The target was an ImmA/IrrE family metallo-endopeptidase from Microbacteriaceae. Its site consisted of several strands with flanking helices and loops, and the binder was an 86-residue minibinder.

Target sequence: MDVRMHAKFNAEGVLEAHWDGTLPVDPAVIASRVGVEVFNAQLGNDVYGILQRKLGGRPQIFLDHDQPVNRWRFSCAHELGHYIDRSARLDEEIEYIERRSDANRFSNDEVFANEFAGNLLMPEADIRARAAAGMSAYELAQTFGVSLDAVLYRKKILGLD

Starting binder: MPRESRTFVVDPGELQVEIDYEQLAPGEDPNFPEAAWRVTGVGRPLSNLDGDDRTIVLAPAYRETLPETIELALDAVATLLDIQRR

Folding the sequences together gives this model.
């Protein structure tokens, strides 16, 4: 199973277990129901997100307060993706520090987290139904609480363009 | 309900932080109907003159009683300070 299908499968499982079916999907509520604490903090100009779990500790997500709201929501889902990917390794600590200056965005870890976030925030059945009902990309972006670019990418990978 | 504040000391350097919190009415947050307390902010007290006014705003889902709510906020502050010192 490739990394993108693995991310999709995990996002769908998390939604099945923890999502109440309302749109837009609230990634902070989902994270809390998974057992992850989410904090909004001033992280400075370079860091936009942090995921940490110390041995025996509670998993924690910190998100930069000074992001636009749709970016904040995607960052939240992205960090939750890292947690879902790594959480079964209870003998390991987890730490991701997401820097705007970091050029290493194509690692399997980052691909997983990005694909997880897209699948979590834009559930396939819901976006397909609304696209079939004639909603524009702009209307979809508002409905799912994501950027227009995120909708356009999602439609491309689902063959809805 | 009016906001309340309380000051705590966080190691190292005995740094003071001020935690703002409030009591919630039953069911006030429909996503977390069992929640009774919310941390609304964490920052340095105004008496600190270094100019580093950091704010942590907790999602309501992390509180059931006031002591547990405060503990979550302090743990988050300690974690963030440890990462930022690196």
């Amino acid at each position: 199973m490739d990394v993108r299908m693995h991310a999709k499968f995990n996002a769908e499982g998390v939604l099945e277990a923890h999502w109440d079916g309302t749109l837009p999907v609230d990634p902070a509520v989902i994270a809390s129901r998974v057992g992850v604490e989410v904090f909004n903090a001033q992280l400075g100009n370079d860091v936009y997100g942090i995921l940490q779990r110390k041995l025996g500790g509670r998993p924690q997500i910190f998100l930069d307060h000074d992001q636009p709201v749709n970016r904040w929501r995607f960052s939240c889902a992205h960090e939750l993706g890292h947690y879902i990917d790594r959480s079964a390794r209870l003998d390991e600590e987890i730490e991701y520090i997401e820097r705007r200056s970091d050029a290493n965005r194509f690692s399997n870890d980052e691909v997983f987290a990005n694909e997880f976030a897209g699948n979590l925030l834009m559930p396939e059945a819901d976006i397909r139904a609304r696209a079939a009902a004639g909603m524009s990309a702009y209307e979809l972006a508002q409905t799912f609480g994501v950027s227009l670019d995120a909708v356009l990418y999602r439609k491309k990978i689902l063959g809805l363009d | 309900m009016p906001r309340e504040s309380r000051t705590f000391v966080v190691d190292p350097g005995e740094l003071q932080v001020e935690i703002d919190y409030e009591q919630l009415a039953p069911g006030e947050d429909p996503n977390f109907p069992e929640a009774a307390w919310r941390v609304t902010g964490v920052g340095r007290p105004l008496s600190n003159l270094d100019g580093d006014d950091r704010t942590i705003v907790l999602a309501p889902a992390y509180r059931e009683t006031l002591p547990e709510t405060i503990e979550l906020a302090l743990d988050a502050v300690a974690t963030l300070l440890d990462i930022q010192r690196r």

The target's strands presented a hydrophobic patch around F39, I50 and F62, bordered by polar and charged side chains. The binder's helix lay across it, with A76, T79 and L80 against the target's F62, while binder loop residues N31 and F32 reached the target helix carrying V29 and S32. All structures and binding effects described here, however plausible, were computed rather than measured.

The first variant combined L58->E and L72->V. In the starting binder, the initial baseline, L58 on the fourth strand rested on the target's F39, and L72 in the helix lay against the target's R58. This variant was predicted to lose a great deal of affinity. It had no reliable docked position. Putting a charge beside an aromatic ring and shortening a helix side chain could each have been costly.

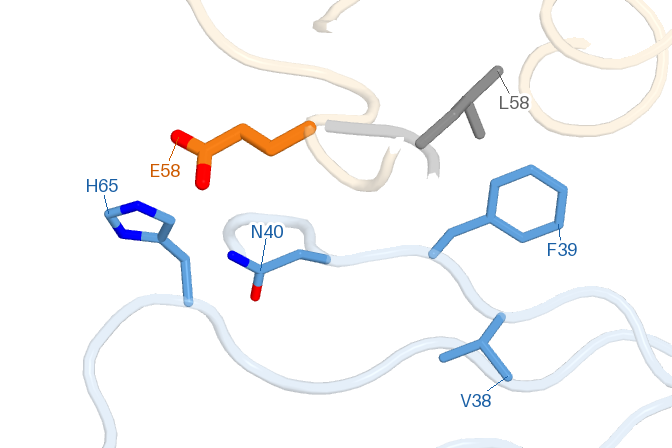
L58->E, overlaid on the earlier pose near target V38, F39, N40 and H65, with the old side chain gray, the new one orange and target residues blue. Throughout, dashed lines are the polar contacts of just the one model drawn; some don't hold up in repeat predictions, and the text doesn't count them.

A59->L enlarged a fourth-strand residue that only grazed the target's V38. Against the target, it made for an essentially unchanged binder in the prediction, and was not kept. The leucine did settle against V38, but the binder's I83 lost contact with the target's Q52, so gain and loss may have cancelled.

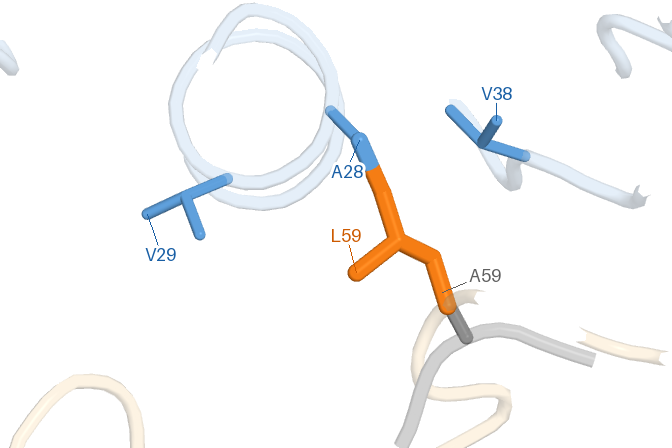
A59->L beside target A28, V29 and V38.

E34->F put an aromatic ring at a binder loop position with no consistent target contact. Predicted binding went down relative to the baseline. The phenylalanine found no partner either, so the contacts did not explain the loss.

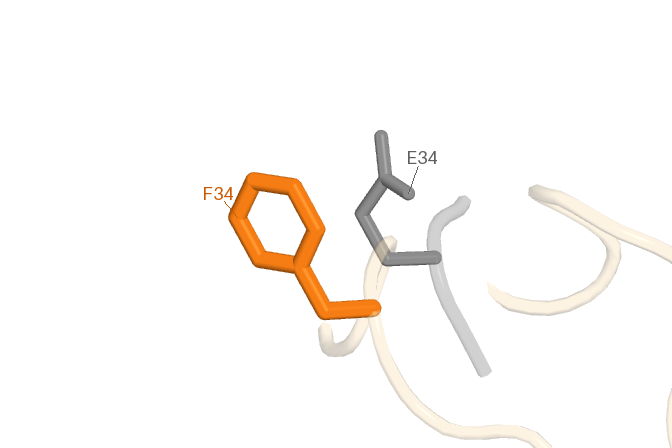
E34->F, with no target residue near enough to draw.

P60->E and A76->G came together. The binder's P60, on the fourth strand, had no stable contact with the target, while A76 in the helix sat against target F39 and F62. The variant gained substantially in predicted affinity and became the baseline. E60 lay against the target's N40 and formed a backbone-to-backbone hydrogen bond with it, while G76 only brushed target F39, Q60 and F62. The binder's loop also changed partners, N31 trading target V29 for W72, and F32 trading target S32 for A28 and V38. Proline lacks an amide hydrogen and constrains the backbone, so its removal plausibly helped the strands pair. Glycine may have let the helix sit differently, but neither substitution was tested alone.

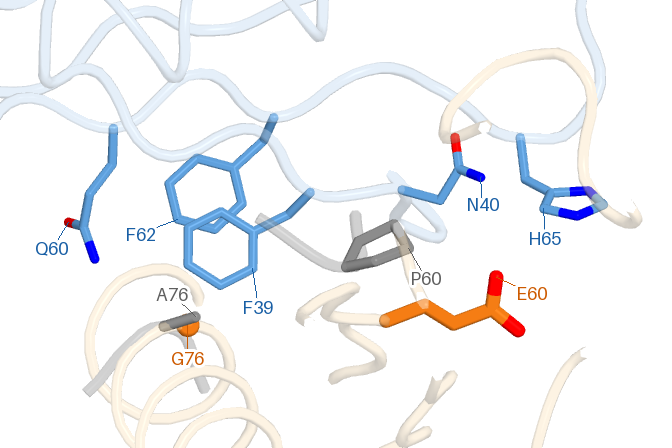
A76->G and P60->E with target F39, N40, Q60, F62 and H65.

The next variant carried E34->L and E60->N. By now the binder's E34 touched target V29 and formed a salt bridge with target R33, while E60 paired with target N40. The two substitutions made for a much worse binder as modelled. The pose shifted, L34 held no contact, and N60 merely skimmed target E37 and V38. The binder's loop left target W72, A28 and V38 for S32 and R33. Leucine cannot form the salt bridge, whereas asparagine could in principle keep the backbone bond, so the lost pairing may have reflected the wider shift.

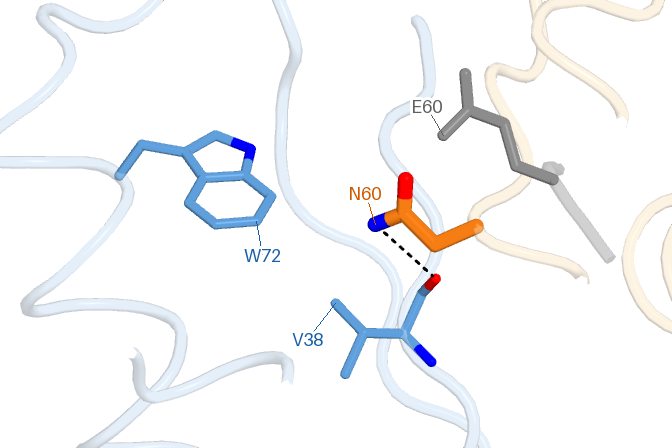
E60->N near target V38 and W72, with the old binder overlaid on the new pose.

N31->M was paired with R63->L. The binder's N31 leaned on target W72, and R63, on the fourth strand, hydrogen-bonded to target S32 and formed a salt bridge with E37, although close to the target's like-charged R58. Computed binding fell far below the baseline. No dependable pose emerged. Losing the arginine's polar interactions was a plausible cause, though the loop change could have contributed.

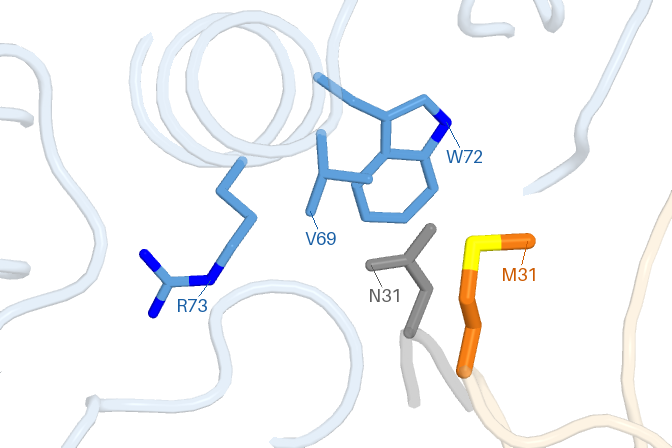
N31->M, overlaid on the earlier pose near target V69, W72 and R73.

L72->V was then tried alone, at a binder helix position that now lay against the target's E37. The variant was predicted to lose much of its affinity. Its placement on the target was uncertain. Valine is shorter than leucine, and its branching near the backbone suits helices poorly, so reach or helix stability may have suffered. The same could have applied in the first variant.

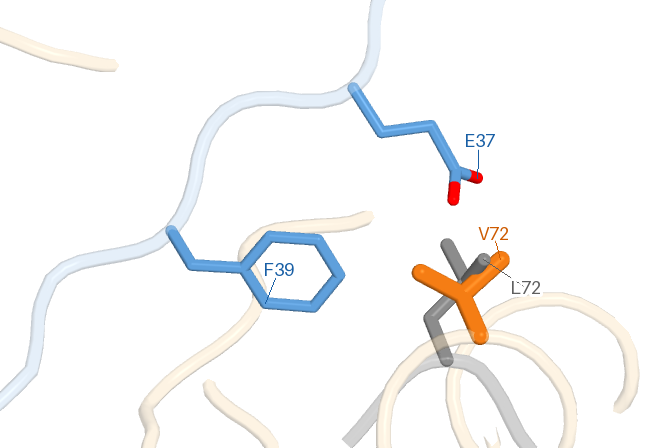
L72->V beside target E37 and F39.

P12->I replaced a binder loop proline that made no lasting contact with the target. It made for a far worse binder by prediction. The complex could not be modelled with confidence. No direct contact accounted for this, though the proline may have helped shape a turn in the binder's own fold.

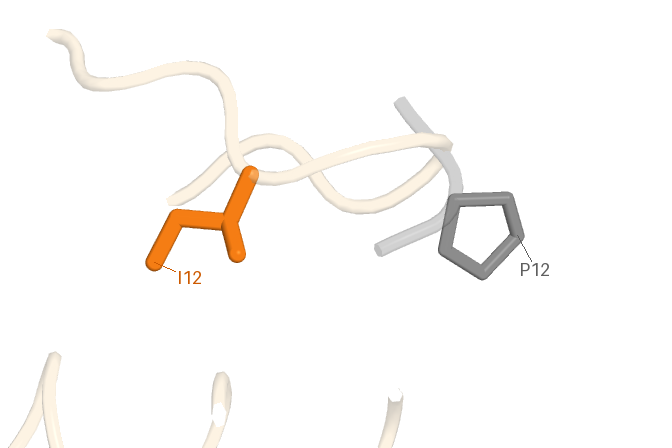
P12->I, overlaid on the earlier pose, with no target residue in drawing range.

G41->A added a methyl group on the binder's third strand, where the glycine had no regular target partner. Predicted binding went up, and this variant became the baseline. A41 did not engage the target either, but the binder's I56 gained a contact with target Q42. Alanine is less flexible than glycine and may have steadied the sheet, an indirect effect that the contacts could not establish.

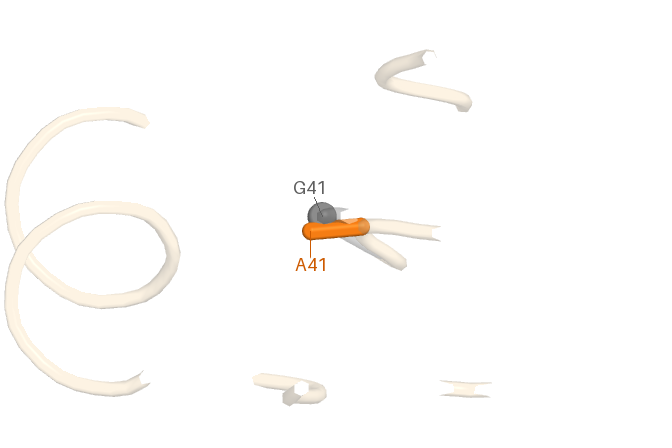
G41->A, with no target residue close enough to show.

V9->T introduced a hydroxyl on the binder's first strand, at another position without sustained target contact. The variant kept roughly the same predicted affinity and was not carried forward. T9 stayed out of the interface. On the binder's fourth strand, L58 replaced V57 in backbone bonding to target Q42, I56 lost its contact there, and Y62 settled against target N40. Threonine resembles valine in shape and also suits strands, and these exchanges may have balanced out.

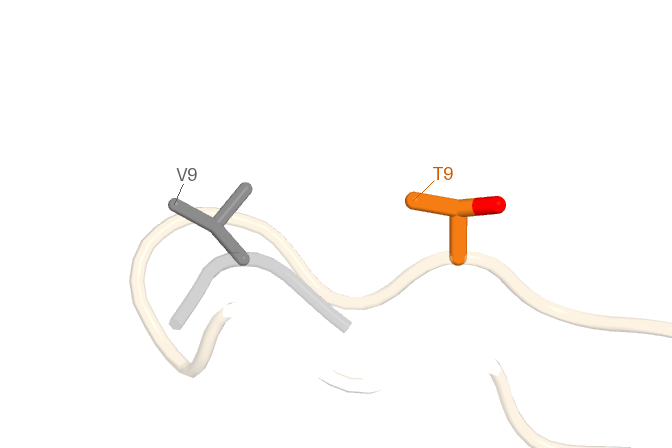
V9->T, with the old binder overlaid on the new pose and no target residue near enough to draw.

Y62->S and R63->Q altered neighbours on the binder's fourth strand. Y62 had hydrogen-bonded to target N40, and R63 had paired with target E37. Together they made for a much poorer binder in the calculation. There was no convincing docked arrangement. Serine probably could not match tyrosine's reach, and glutamine lacks the charge for a salt bridge, but the two effects could not be separated.

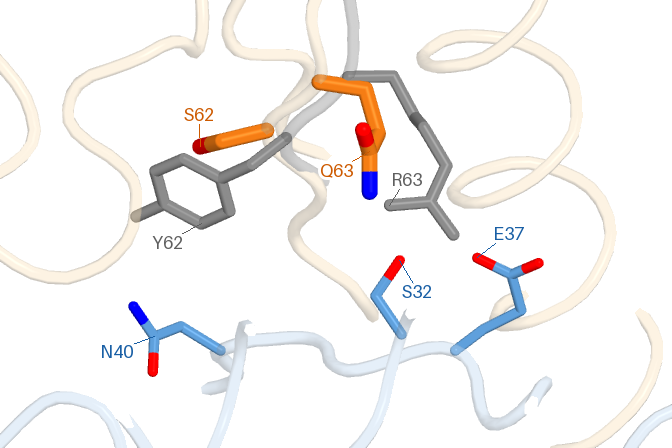
R63->Q and Y62->S, overlaid on the earlier pose near target S32, E37 and N40.

Y21->A removed a ring from the binder's second strand that had no persistent contact with the target. Expected binding dropped below the baseline. A21 made no contact either, while the binder's E60 gained a hydrogen bond to target N40 and I56 came away from target Q42. The tyrosine may have supported the binder's own packing.

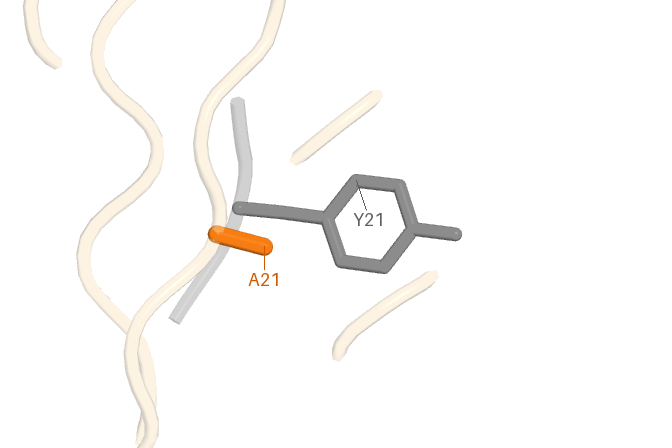
Y21->A, with no target residue within drawing distance.

F32->L changed the binder loop residue nestled among target A28, V38 and W72. The variant lost heavily in predicted affinity. It could not be placed reliably. Since leucine is also hydrophobic, this lone substitution suggested that the pocket needed the size or flat aromatic face of phenylalanine.

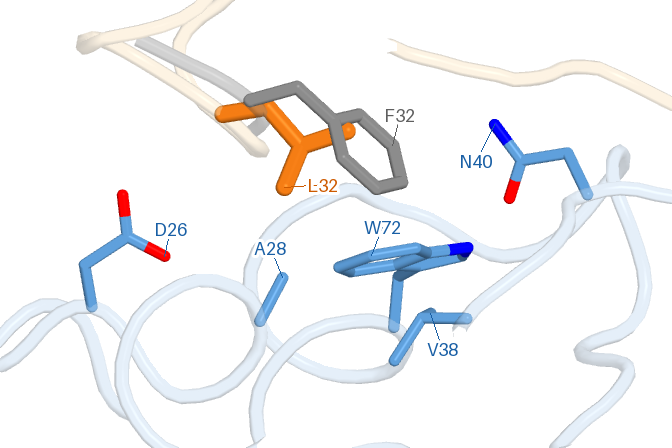
F32->L among target D26, A28, V38, N40 and W72.

N31->L and R63->Y replaced the binder residues that met target W72 and E37, respectively. They made for a far weaker binder as predicted. No trustworthy pose was found. Tyrosine, like leucine and glutamine before it, removed the positive charge at position 63, which pointed to the salt bridge, although R63 was never changed alone.

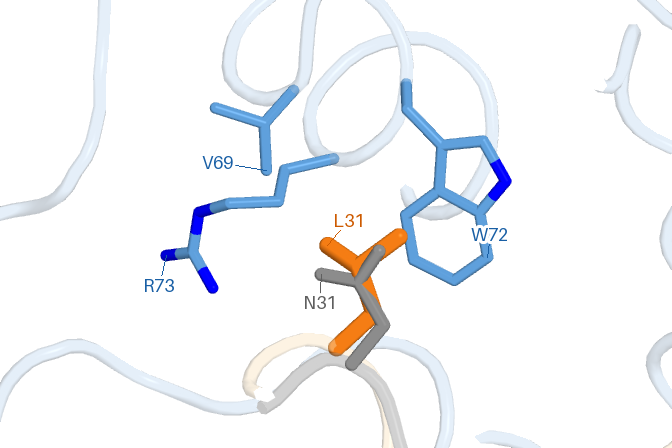
N31->L, overlaid on the earlier pose beside target V69, W72 and R73.

F32->M came with L80->A. The binder's F32 occupied the pocket of target A28, V38 and W72, and L80 in the helix covered target L43 and F62. Modelled binding was sharply down against the baseline. The binder's position was poorly defined. Methionine lacks the ring and alanine lacks leucine's bulk, so either hydrophobic contact, or both, may have given way.

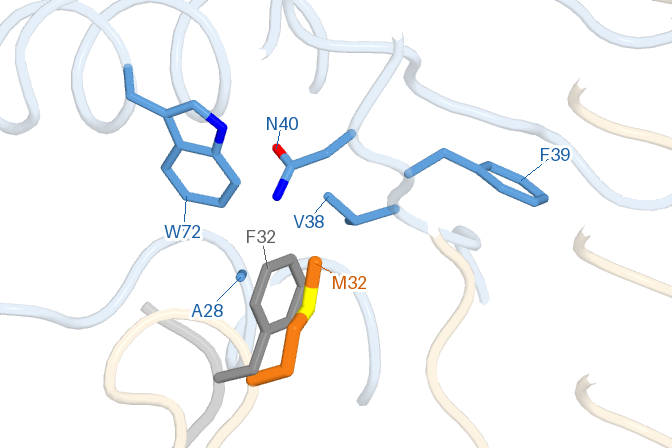
F32->M among target A28, V38, F39, N40 and W72.

The best design overall carried G41->A, P60->E and A76->G. It was predicted to bind far better than the starting binder, with a confidently modelled interface.

Final binder: MPRESRTFVVDPGELQVEIDYEQLAPGEDPNFPEAAWRVTAVGRPLSNLDGDDRTIVLAEAYRETLPETIELALDGVATLLDIQRR

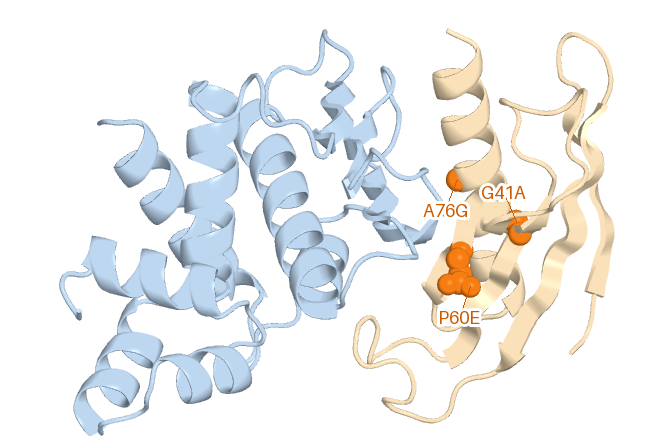
The whole final complex, with the target pale blue, the binder pale orange and the side chains that differ from the start as orange spheres.

Taken together, the predictions favored a binder that held this target in three places. One was a strand able to pair with the target's backbone, binder V57 with target Q42 and binder E60 with target N40. Glutamate rather than proline at 60 was favored in combination with glycine at 76. Further along, binder Y62 supplied a hydrogen bond to target N40, and R63 a positive charge for target E37. The second was a loop placing aromatic F32 among target A28, V38 and W72, supported by binder N31 on that tryptophan and acidic E34 opposite target R33. The third was a helix with leucines at 72 and 80 over target F39, L43 and F62. Around these, binder D75 and T79 hydrogen-bonded to target Q60, and binder D82 and R86 formed salt bridges with target K54 and E95.

The predictions most clearly disfavored leucine in place of the binder's F32 and valine in place of L72. Paired substitutions also argued against removing the charge of R63 or the bulk of L80. Away from the interface, they favored keeping the binder's P12 and Y21 and having alanine rather than glycine at 41, probably to support the fold that presented these contacts.